# Substitutions in a minibinder against a BFN domain protein

The target is a BFN domain-containing protein from Amycolatopsis, and the binder is a 75-residue miniprotein. All structures and binding outcomes described here are computational estimates, and none has been measured.

Target sequence: MISMDVEGMAVLAPEAAPVMLLREREGERRWLAITIGGPEASAVALAQERIRPRPGTIELIGQVVESFGHRVTGVQVTALRDGIFFADLVLDSGIRVSARPSDAVAIGLRAGVGIEVADAVLEVASVRVEIVGAGPDAELPSVPSDPVAQEREVEEFRAALDKIAPEDFGDQPPAD

Starting binder: QPPFFLVRIEAAGGEEGIPMPFFPSHPGAFDSAVETFDNSLRGKDPEKRERFLRNDRRLKRQFEREEEERRRRRQ

Predicted structure:
């Protein structure tokens, strides 16, 4: 297991699926990129904030676990299977609860526990991240107003995103 | 608008990605992005690197102000 930090979100356009970027805490400083949903990206972002006026769903899950006398002790991204990332919540009892990486990360951040990625996952799925500009002076990609040009841009974006594995969005649990 | 970086993400297989906005989620992530950008410019574009380093503190201060304002609105 390799310790990782949530670095932030990469978002091409408001309607596009965000990419959650994780980076090795130490060592080679490799990056992992996971395509997630917009609401899930918001949940991760809110989980990184220390103060909230009321518990949301992520915080409530942690409170429920504590009410049964247990604690979340870790978050692990354990597999990349058929192009989909899988994660576990690890409890103090040794119980493992399968979760989407975004949900596991959000719960773990609120519980103050580390996020880890399996060595084998990082070896096959790590990405290179090149920074080519910094705002606010950097030129943002523009979204065309022409419907035909807009659809072409979405298709080009989808092709680029096909190379960034998502978390599990399906109904079916992973095999094994 | 919060400060951002333009990132290109290249998966295994070597195809060049489209640049996309990247929003650091906390000050440590901002510092990590600055380090990554500085490294990418080293030996390639010394004028752009120097301009970025001069503005780095200003951008970080802007980032921190916007985070504080966002937190205040939520209370």
């Amino acid at each position: 297991m390799i310790s990782m930090d949530v670095e932030g979100m990469a978002v091409l356009a408001p309607e596009a699926a965000p990419v959650m970027l994780l980076r090795e805490r130490e060592g080679e400083r490799r990056w992992l990129a996971i395509t997630i949903g917009g609401p899930e990206a918001s949940a991760v972002a809110l989980a990184q904030e220390r103060i909230r006026p009321r518990p949301g769903t992520i915080e409530l899950i942690g409170q429920v676990v504590e009410s049964f006398g247990h604690r979340v002790t870790g978050v692990q991204v354990t597999a990349l299977r058929d192009g989909i990332f899988f994660a576990d919540l690890v409890l103090d009892s040794g119980i493992r609860v399968s979760a989407r990486p975004s949900d596991a990360v959000a719960i773990g951040l609120r519980a103050g526990v580390g996020i880890e990625v399996a060595d084998a996952v990082l070896e096959v799925a790590s990405v290179r991240v090149e920074i080519v500009g910094a705002g606010p002076d950097a030129e943002l990609p523009s979204v065309p107003s022409d419907p035909v040009a807009q659809e072409r841009e979405v298709e080009e974006f989808r092709a680029a995103l096909d190379k960034i594995a998502p978390e599990d969005f399906g109904d079916q649990p992973p095999a094994d | 608008q919060p400060p951002f970086f333009l990132v290109r993400i290249e998966a295994a297989g070597g195809e060049e990605g489209i640049p996309m906005p990247f929003f650091p989620s906390h000050p440590g992530a901002f510092d990590s992005a600055v380090e990554t950008f500085d490294n990418s410019l080293r030996g390639k574009d010394p004028e752009k690197r120097e301009r970025f380093l001069r503005n780095d503190r200003r951008l970080k201060r802007q980032f921190e102000r916007e985070e504080e304002e966002r937190r205040r609105r939520r209370q």

The binder has two strands and two helices, and each strand pairs with a target strand through backbone hydrogen bonds. The first, with the adjoining F4, follows target R128 to G135 and places binder F5, V7 and I9 against nonpolar side chains. The second, binder M20 to F23, pairs with target M9 and V11, and the following loop reaches target E7 and Q48. The first helix covers target I131, while the second touches target A134 and E49. Each new design is made from, and compared with, the best so far, called the incumbent.

Design 1. F23Y adds a hydroxyl to a second-strand residue whose backbone pairs with target M9. Predicted affinity rises, and this design becomes the incumbent. The pairing persists, and binder N55 gains a hydrogen bond to target D137. The hydroxyl has no evident partner, so the local contacts do not explain the gain.

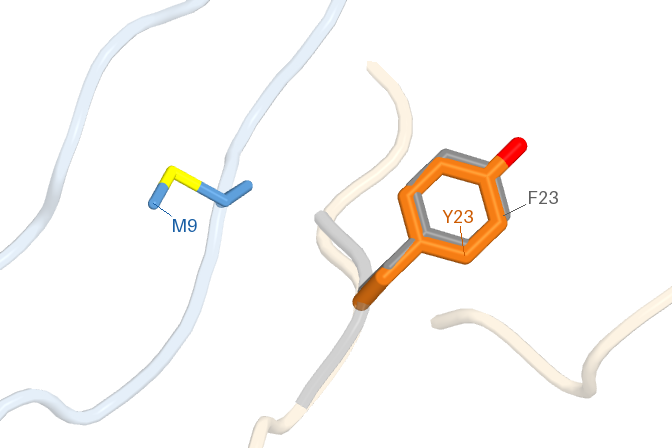
F23Y beside target M9, with the old side chain gray, the new one orange and target residues blue. In every panel, a dashed line is a polar contact in that particular model; some don't hold up in repeat predictions, and the text doesn't count them.

Design 2. P21A replaces a second-strand proline that pairs with target V11 and rests against target L140. The design is predicted to bind worse. Alanine keeps the backbone bond but loses L140, suggesting that the ring supplies useful packing and perhaps rigidity.

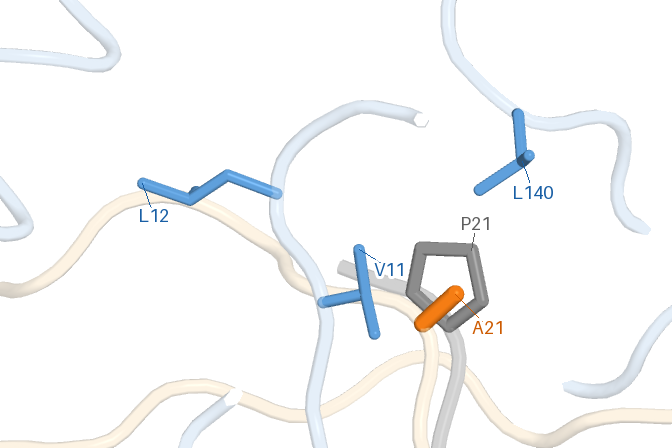
P21A with target V11, L12 and L140.

Design 3. E10L removes a first-strand carboxylate near the like-charged target E130. The glutamate makes both a backbone bond and a salt bridge to target R128. Predicted affinity falls sharply, and the binder cannot be placed reliably. The salt bridge probably outweighs any repulsion from E130.

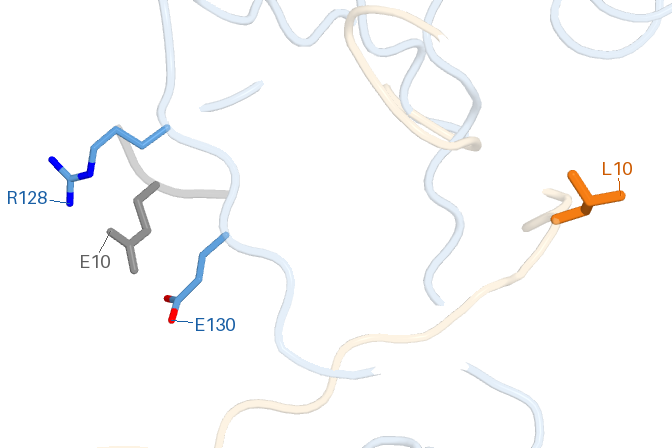
E10L laid onto the incumbent's pose, with target R128 and E130.

Design 4. E67G changes a second-helix residue that has no lasting target contact in the incumbent. The substitution is predicted to be harmful. Glycine makes no contact either, and binder F37 loses target A134. Glycine's flexibility may weaken the helix and so disturb the interface indirectly.

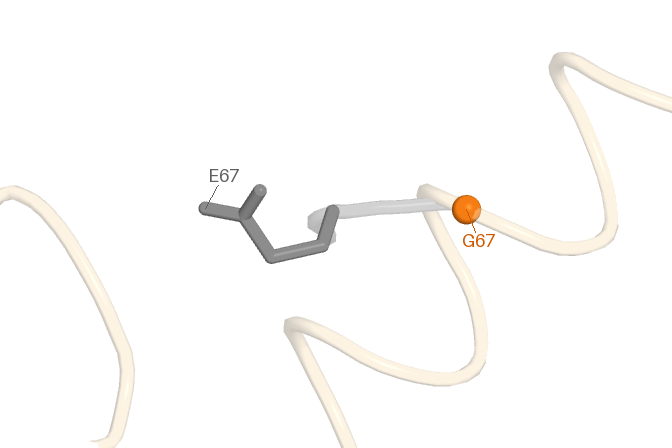
E67G, with no target residue near enough to draw.

Design 5. I9L/I18F alters two isoleucines: I9 sits against target L21, V127 and I164, and I18, in a loop, against target F157. Predicted affinity falls. L9 trades target V127 for V129, while F18 only grazes F157. Either site may prefer the shape of isoleucine, but the effects cannot be separated.

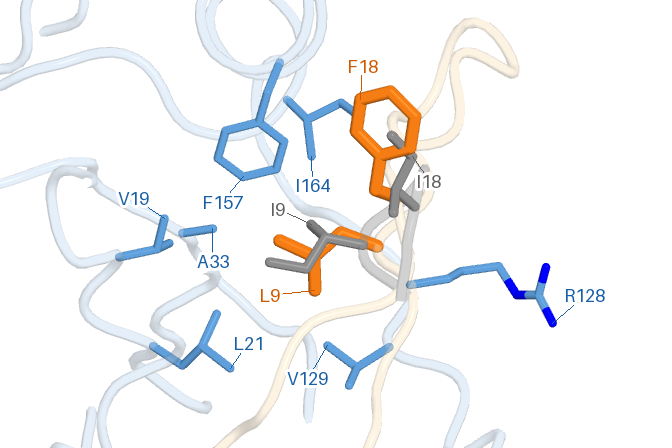
I9L/I18F with target residues including L21, V129, F157 and I164.

Design 6. I18S/F22Y puts hydroxyls at two nonpolar sites. I18 meets target F157, and F22, in the second strand, lies across target E7, G8, M9 and L21. The pair is predicted to bind far worse, and no dependable arrangement emerges. Lost hydrophobic contact at 18, a poorly accommodated hydroxyl at 22, or both could be responsible.

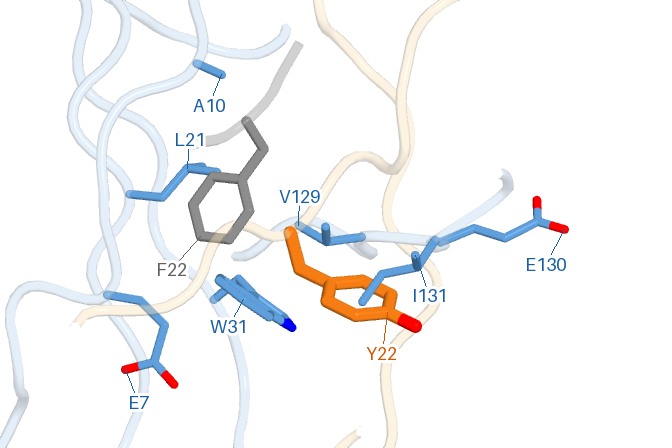
F22Y laid onto the incumbent's pose, near target E7, A10, L21 and W31.

Design 7. I18Y/R74M enlarges the loop residue touching target F157 and removes the charge from a second-helix residue beside target L46 and E49. Predicted affinity drops steeply, leaving the binder's position uncertain. Tyrosine may crowd the loop, and methionine cannot complement the acidic E49, but neither is tested alone.

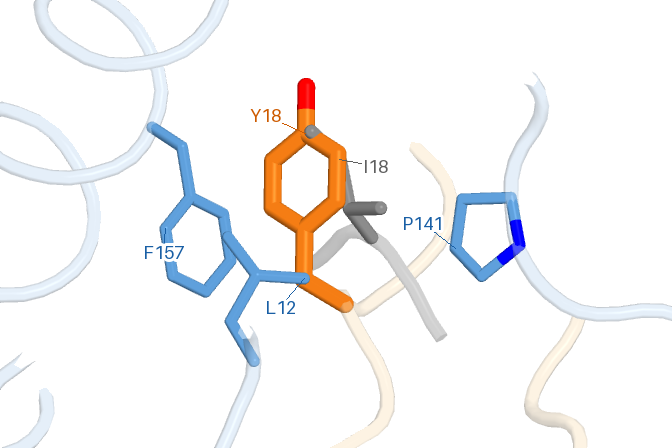
I18Y laid onto the incumbent's pose, with target L12, P141 and F157.

Design 8. L6V/F37T shrinks two side chains. L6, in the first strand, bonds to the backbone of target V132 and G133 and reaches target A138; F37, in the first helix, covers target I131 to A134. The combination is predicted to be harmful. V6 keeps the backbone bonds but touches V132 instead of A138, and T37 has no steady contact. Reduced packing at either site could account for the decline.

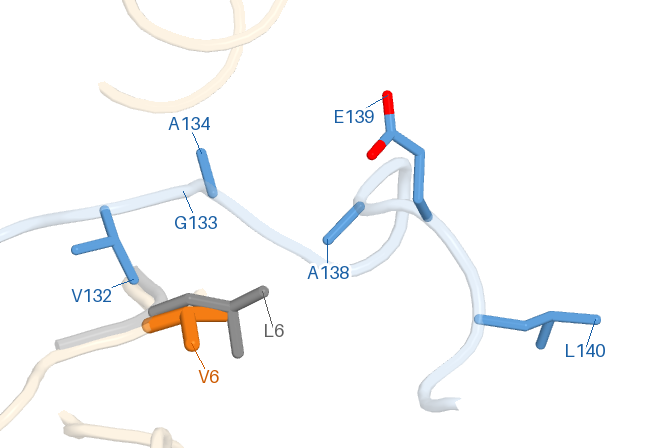
L6V with target residues including V132, G133 and A138.

Design 9. F22Y alone adds a hydroxyl to the ring lying over target E7 to M9 and L21. Predicted affinity falls greatly, with no reliable model of the complex. This substitution would therefore suffice to explain design 6. The site probably lacks room or a hydrogen-bond partner for the hydroxyl.

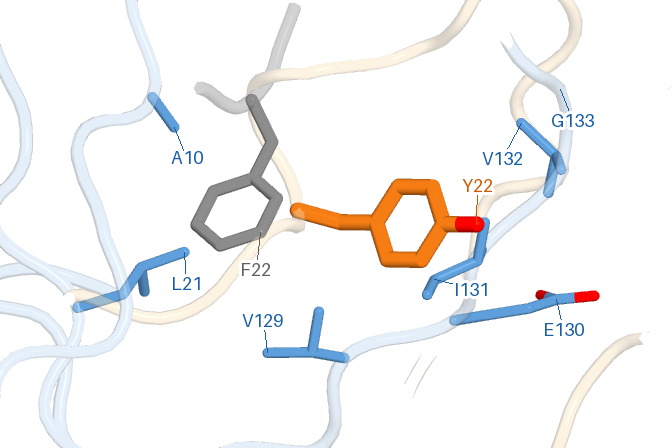
F22Y laid onto the incumbent's pose, near target A10, L21, V129 and I131.

Design 10. N39E adds a negative charge at a first-helix position with no persistent target contact. The design is predicted to bind worse. E39 finds no partner, binder F37 loses target G133 and A134, and binder A33 and F52 gain target I131. The helices may settle differently, though the cause is unclear.

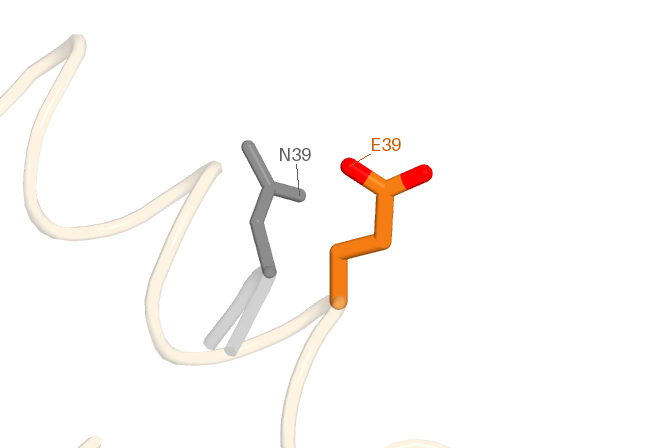
N39E, with no target residue in drawing range.

Design 11. A12V/F22M enlarges a loop residue that just brushes target S126 and replaces the ring over target E7 to M9 and L21. Predicted affinity falls. V12 remains peripheral, while M22 touches only target G8 and A10, and binder S25 loses hydrogen bonds to the target backbone. Together with design 9, this suggests that position 22 suits a flat, wholly nonpolar ring, although A12V may contribute.

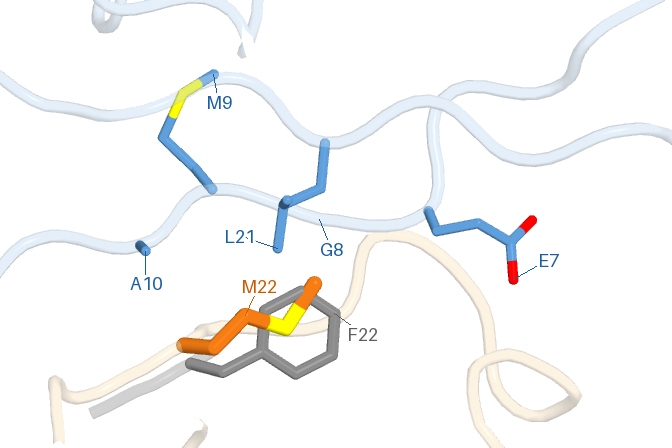
F22M with target E7 to A10 and L21.

Design 12. P2S/R58E changes a proline with no steady target contact and reverses the charge of a second-helix arginine paired with target D137. The pair is predicted to be harmful. Neither new residue engages the target. Loss of the salt bridge is the likelier cause, though P2S cannot be excluded.

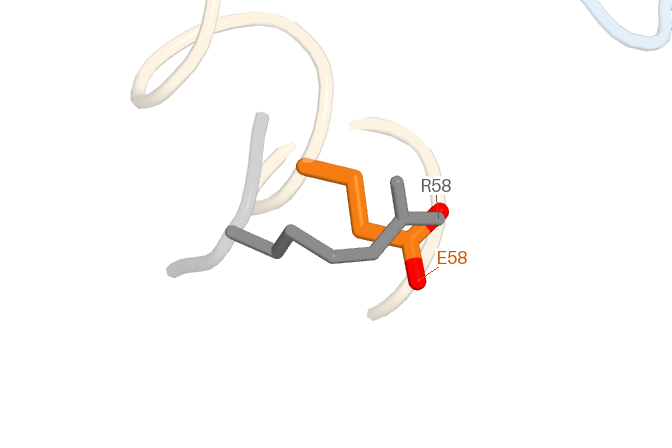
R58E, with no target residue close enough to show.

Design 13. I9Y/T36W introduces large aromatics where I9 meets target L21, V127 and I164 and where T36, in the first helix, meets target I131. The design is predicted to bind far worse and has no well-defined placement. Either ring may overfill a space suited to a small, branched side chain.

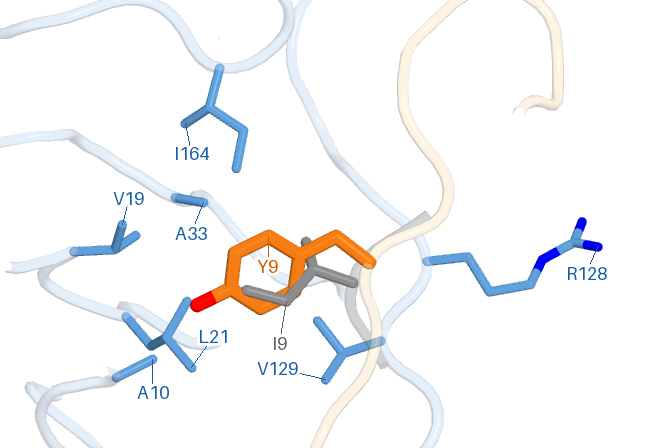
I9Y with target residues including V19, L21, V129 and I164.

Design 14. F5Y/R58W modifies the first-strand ring against target I131 and A134 and replaces the arginine paired with target D137. Predicted affinity is essentially unchanged, and the incumbent stays. Y5 keeps the same partners, while W58 leans on target P136. New packing may offset the lost salt bridge, as glutamate could not, or the two substitutions may cancel.

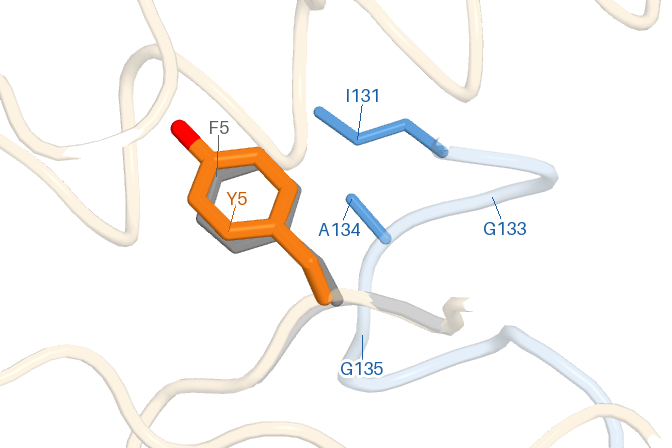
F5Y with target I131, G133, A134 and G135.

Design 15. I9R puts a charge on the residue facing target L21, V127 and I164. Predicted affinity falls sharply. The binder shifts, R9 bonds to the backbone of target R128 and forms a salt bridge with target E130, and binder F4 leaves target G135. The nonpolar patch probably cannot accept the charge, which would push the strand out of register.

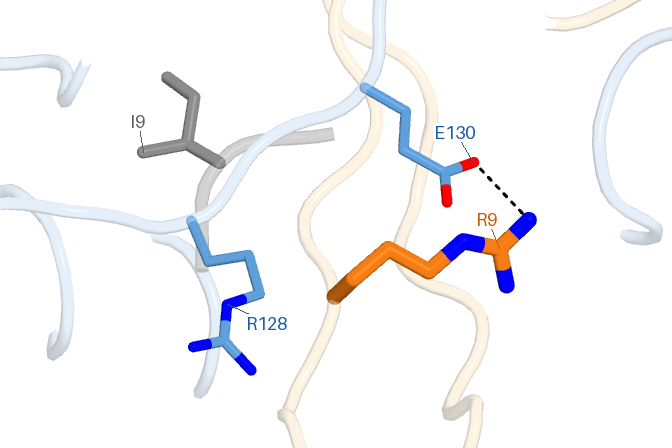
I9R with target R128 and E130, the old binder laid onto the new pose.

Design 16. Y23N/K48R replaces the aromatic residue paired with target M9 and a second-helix lysine in faint contact with target V132. The combination is predicted to be very harmful, and the binding geometry becomes uncertain. Asparagine favors strands less than phenylalanine or tyrosine and may loosen the pairing, but K48R could share responsibility.

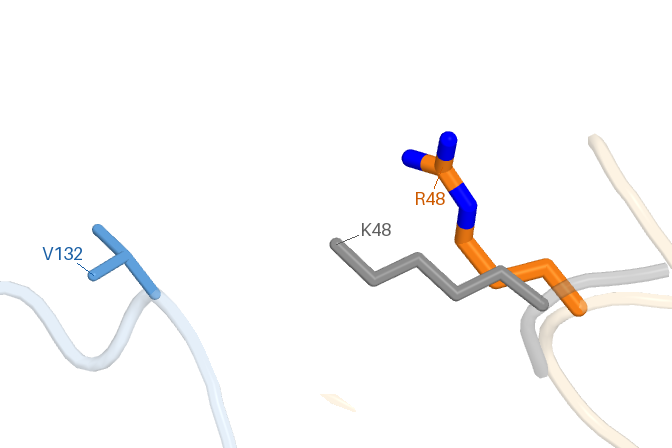
K48R laid onto the incumbent's pose, with target V132.

Design 17. L6P/S25T alters the first strand and the loop after the second. L6 pairs with target V132 and G133 and touches target A138; S25 hydrogen-bonds to target V6, E7 and Q48. Predicted affinity rises greatly, making this the incumbent. P6, lacking an amide hydrogen, gives up the G133 bond but keeps the V132 bond and nestles against V132, G133 and A138. T25 retains the E7 backbone pairing and the Q48 bond, and adds contact with target G8 and A45. Proline may hold the backbone in its bound shape, and threonine's methyl may fill a small gap, but neither can be credited alone.

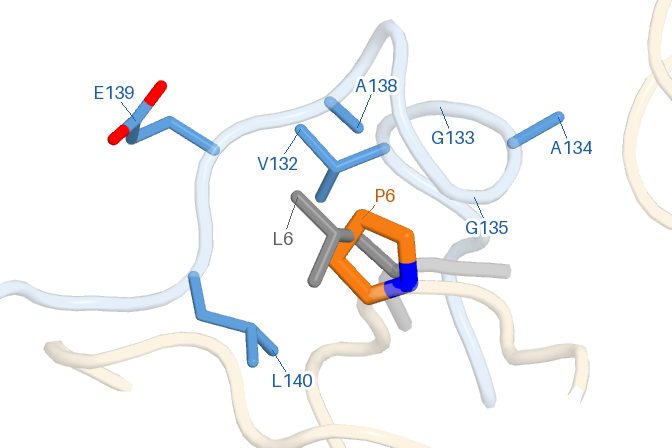
L6P with target residues including V132, G133, A138 and L140.

Design 18. E10L is now made in the new incumbent, where E10 still has its backbone bond and salt bridge to target R128. The design is predicted to bind far worse, again without a trustworthy placement. The same outcome in two backgrounds supports a role for this charge pair.

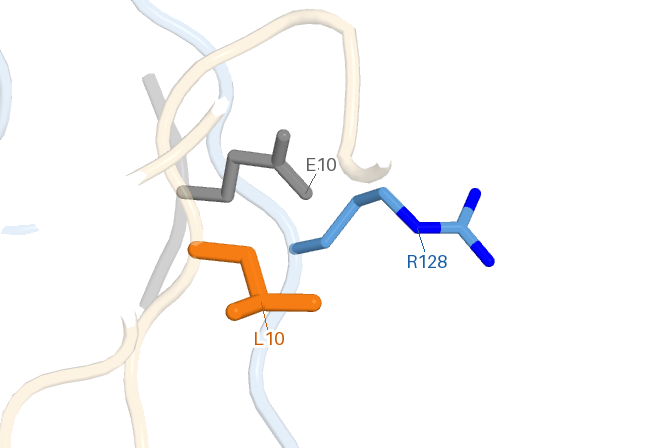
E10L with target R128.

The best design overall is design 17, which carries L6P/F23Y/S25T and is predicted to bind far better than the start, with a confidently modelled interface.

Final binder: QPPFFPVRIEAAGGEEGIPMPFYPTHPGAFDSAVETFDNSLRGKDPEKRERFLRNDRRLKRQFEREEEERRRRRQ

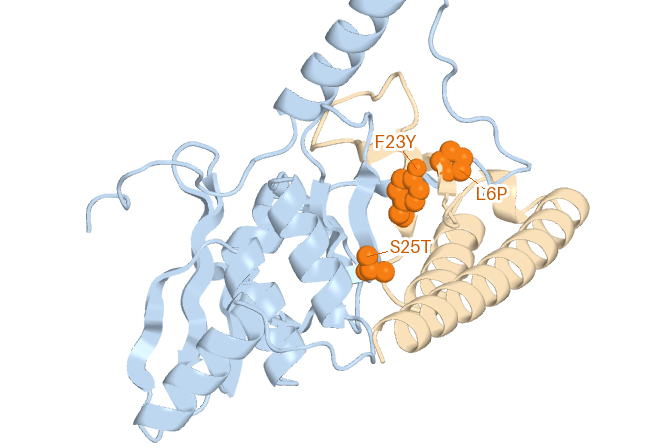
The final complex, with the target pale blue, the binder pale orange and side chains that differ from the start as orange spheres.

For this target, the predictions favor a binder that pairs with two strand edges, around target E7 to V11 and R128 to V132, and covers the neighboring nonpolar surface closely. On the binder's first strand, they favor isoleucine at 9 against target L21, V127 and I164, and glutamate at 10 opposite target R128. On the second, they favor proline at 21, phenylalanine at 22 and tyrosine at 23. Proline at 6 and threonine at 25 are favored as a pair. Around this core, binder I18 meets target F157, and binder R58 and R74 complement target D137 and E49, although tryptophan at 58 is tolerated alongside F5Y.

The clearest changes to avoid are arginine at 9, leucine at 10 and tyrosine at 22. Designs with aromatics at binder 9, 18 or 36 also fare worse, though only paired substitutions support that caution. Glycine at 67 and glutamate at 39 show that even helix positions with no steady target contact can lower predicted affinity.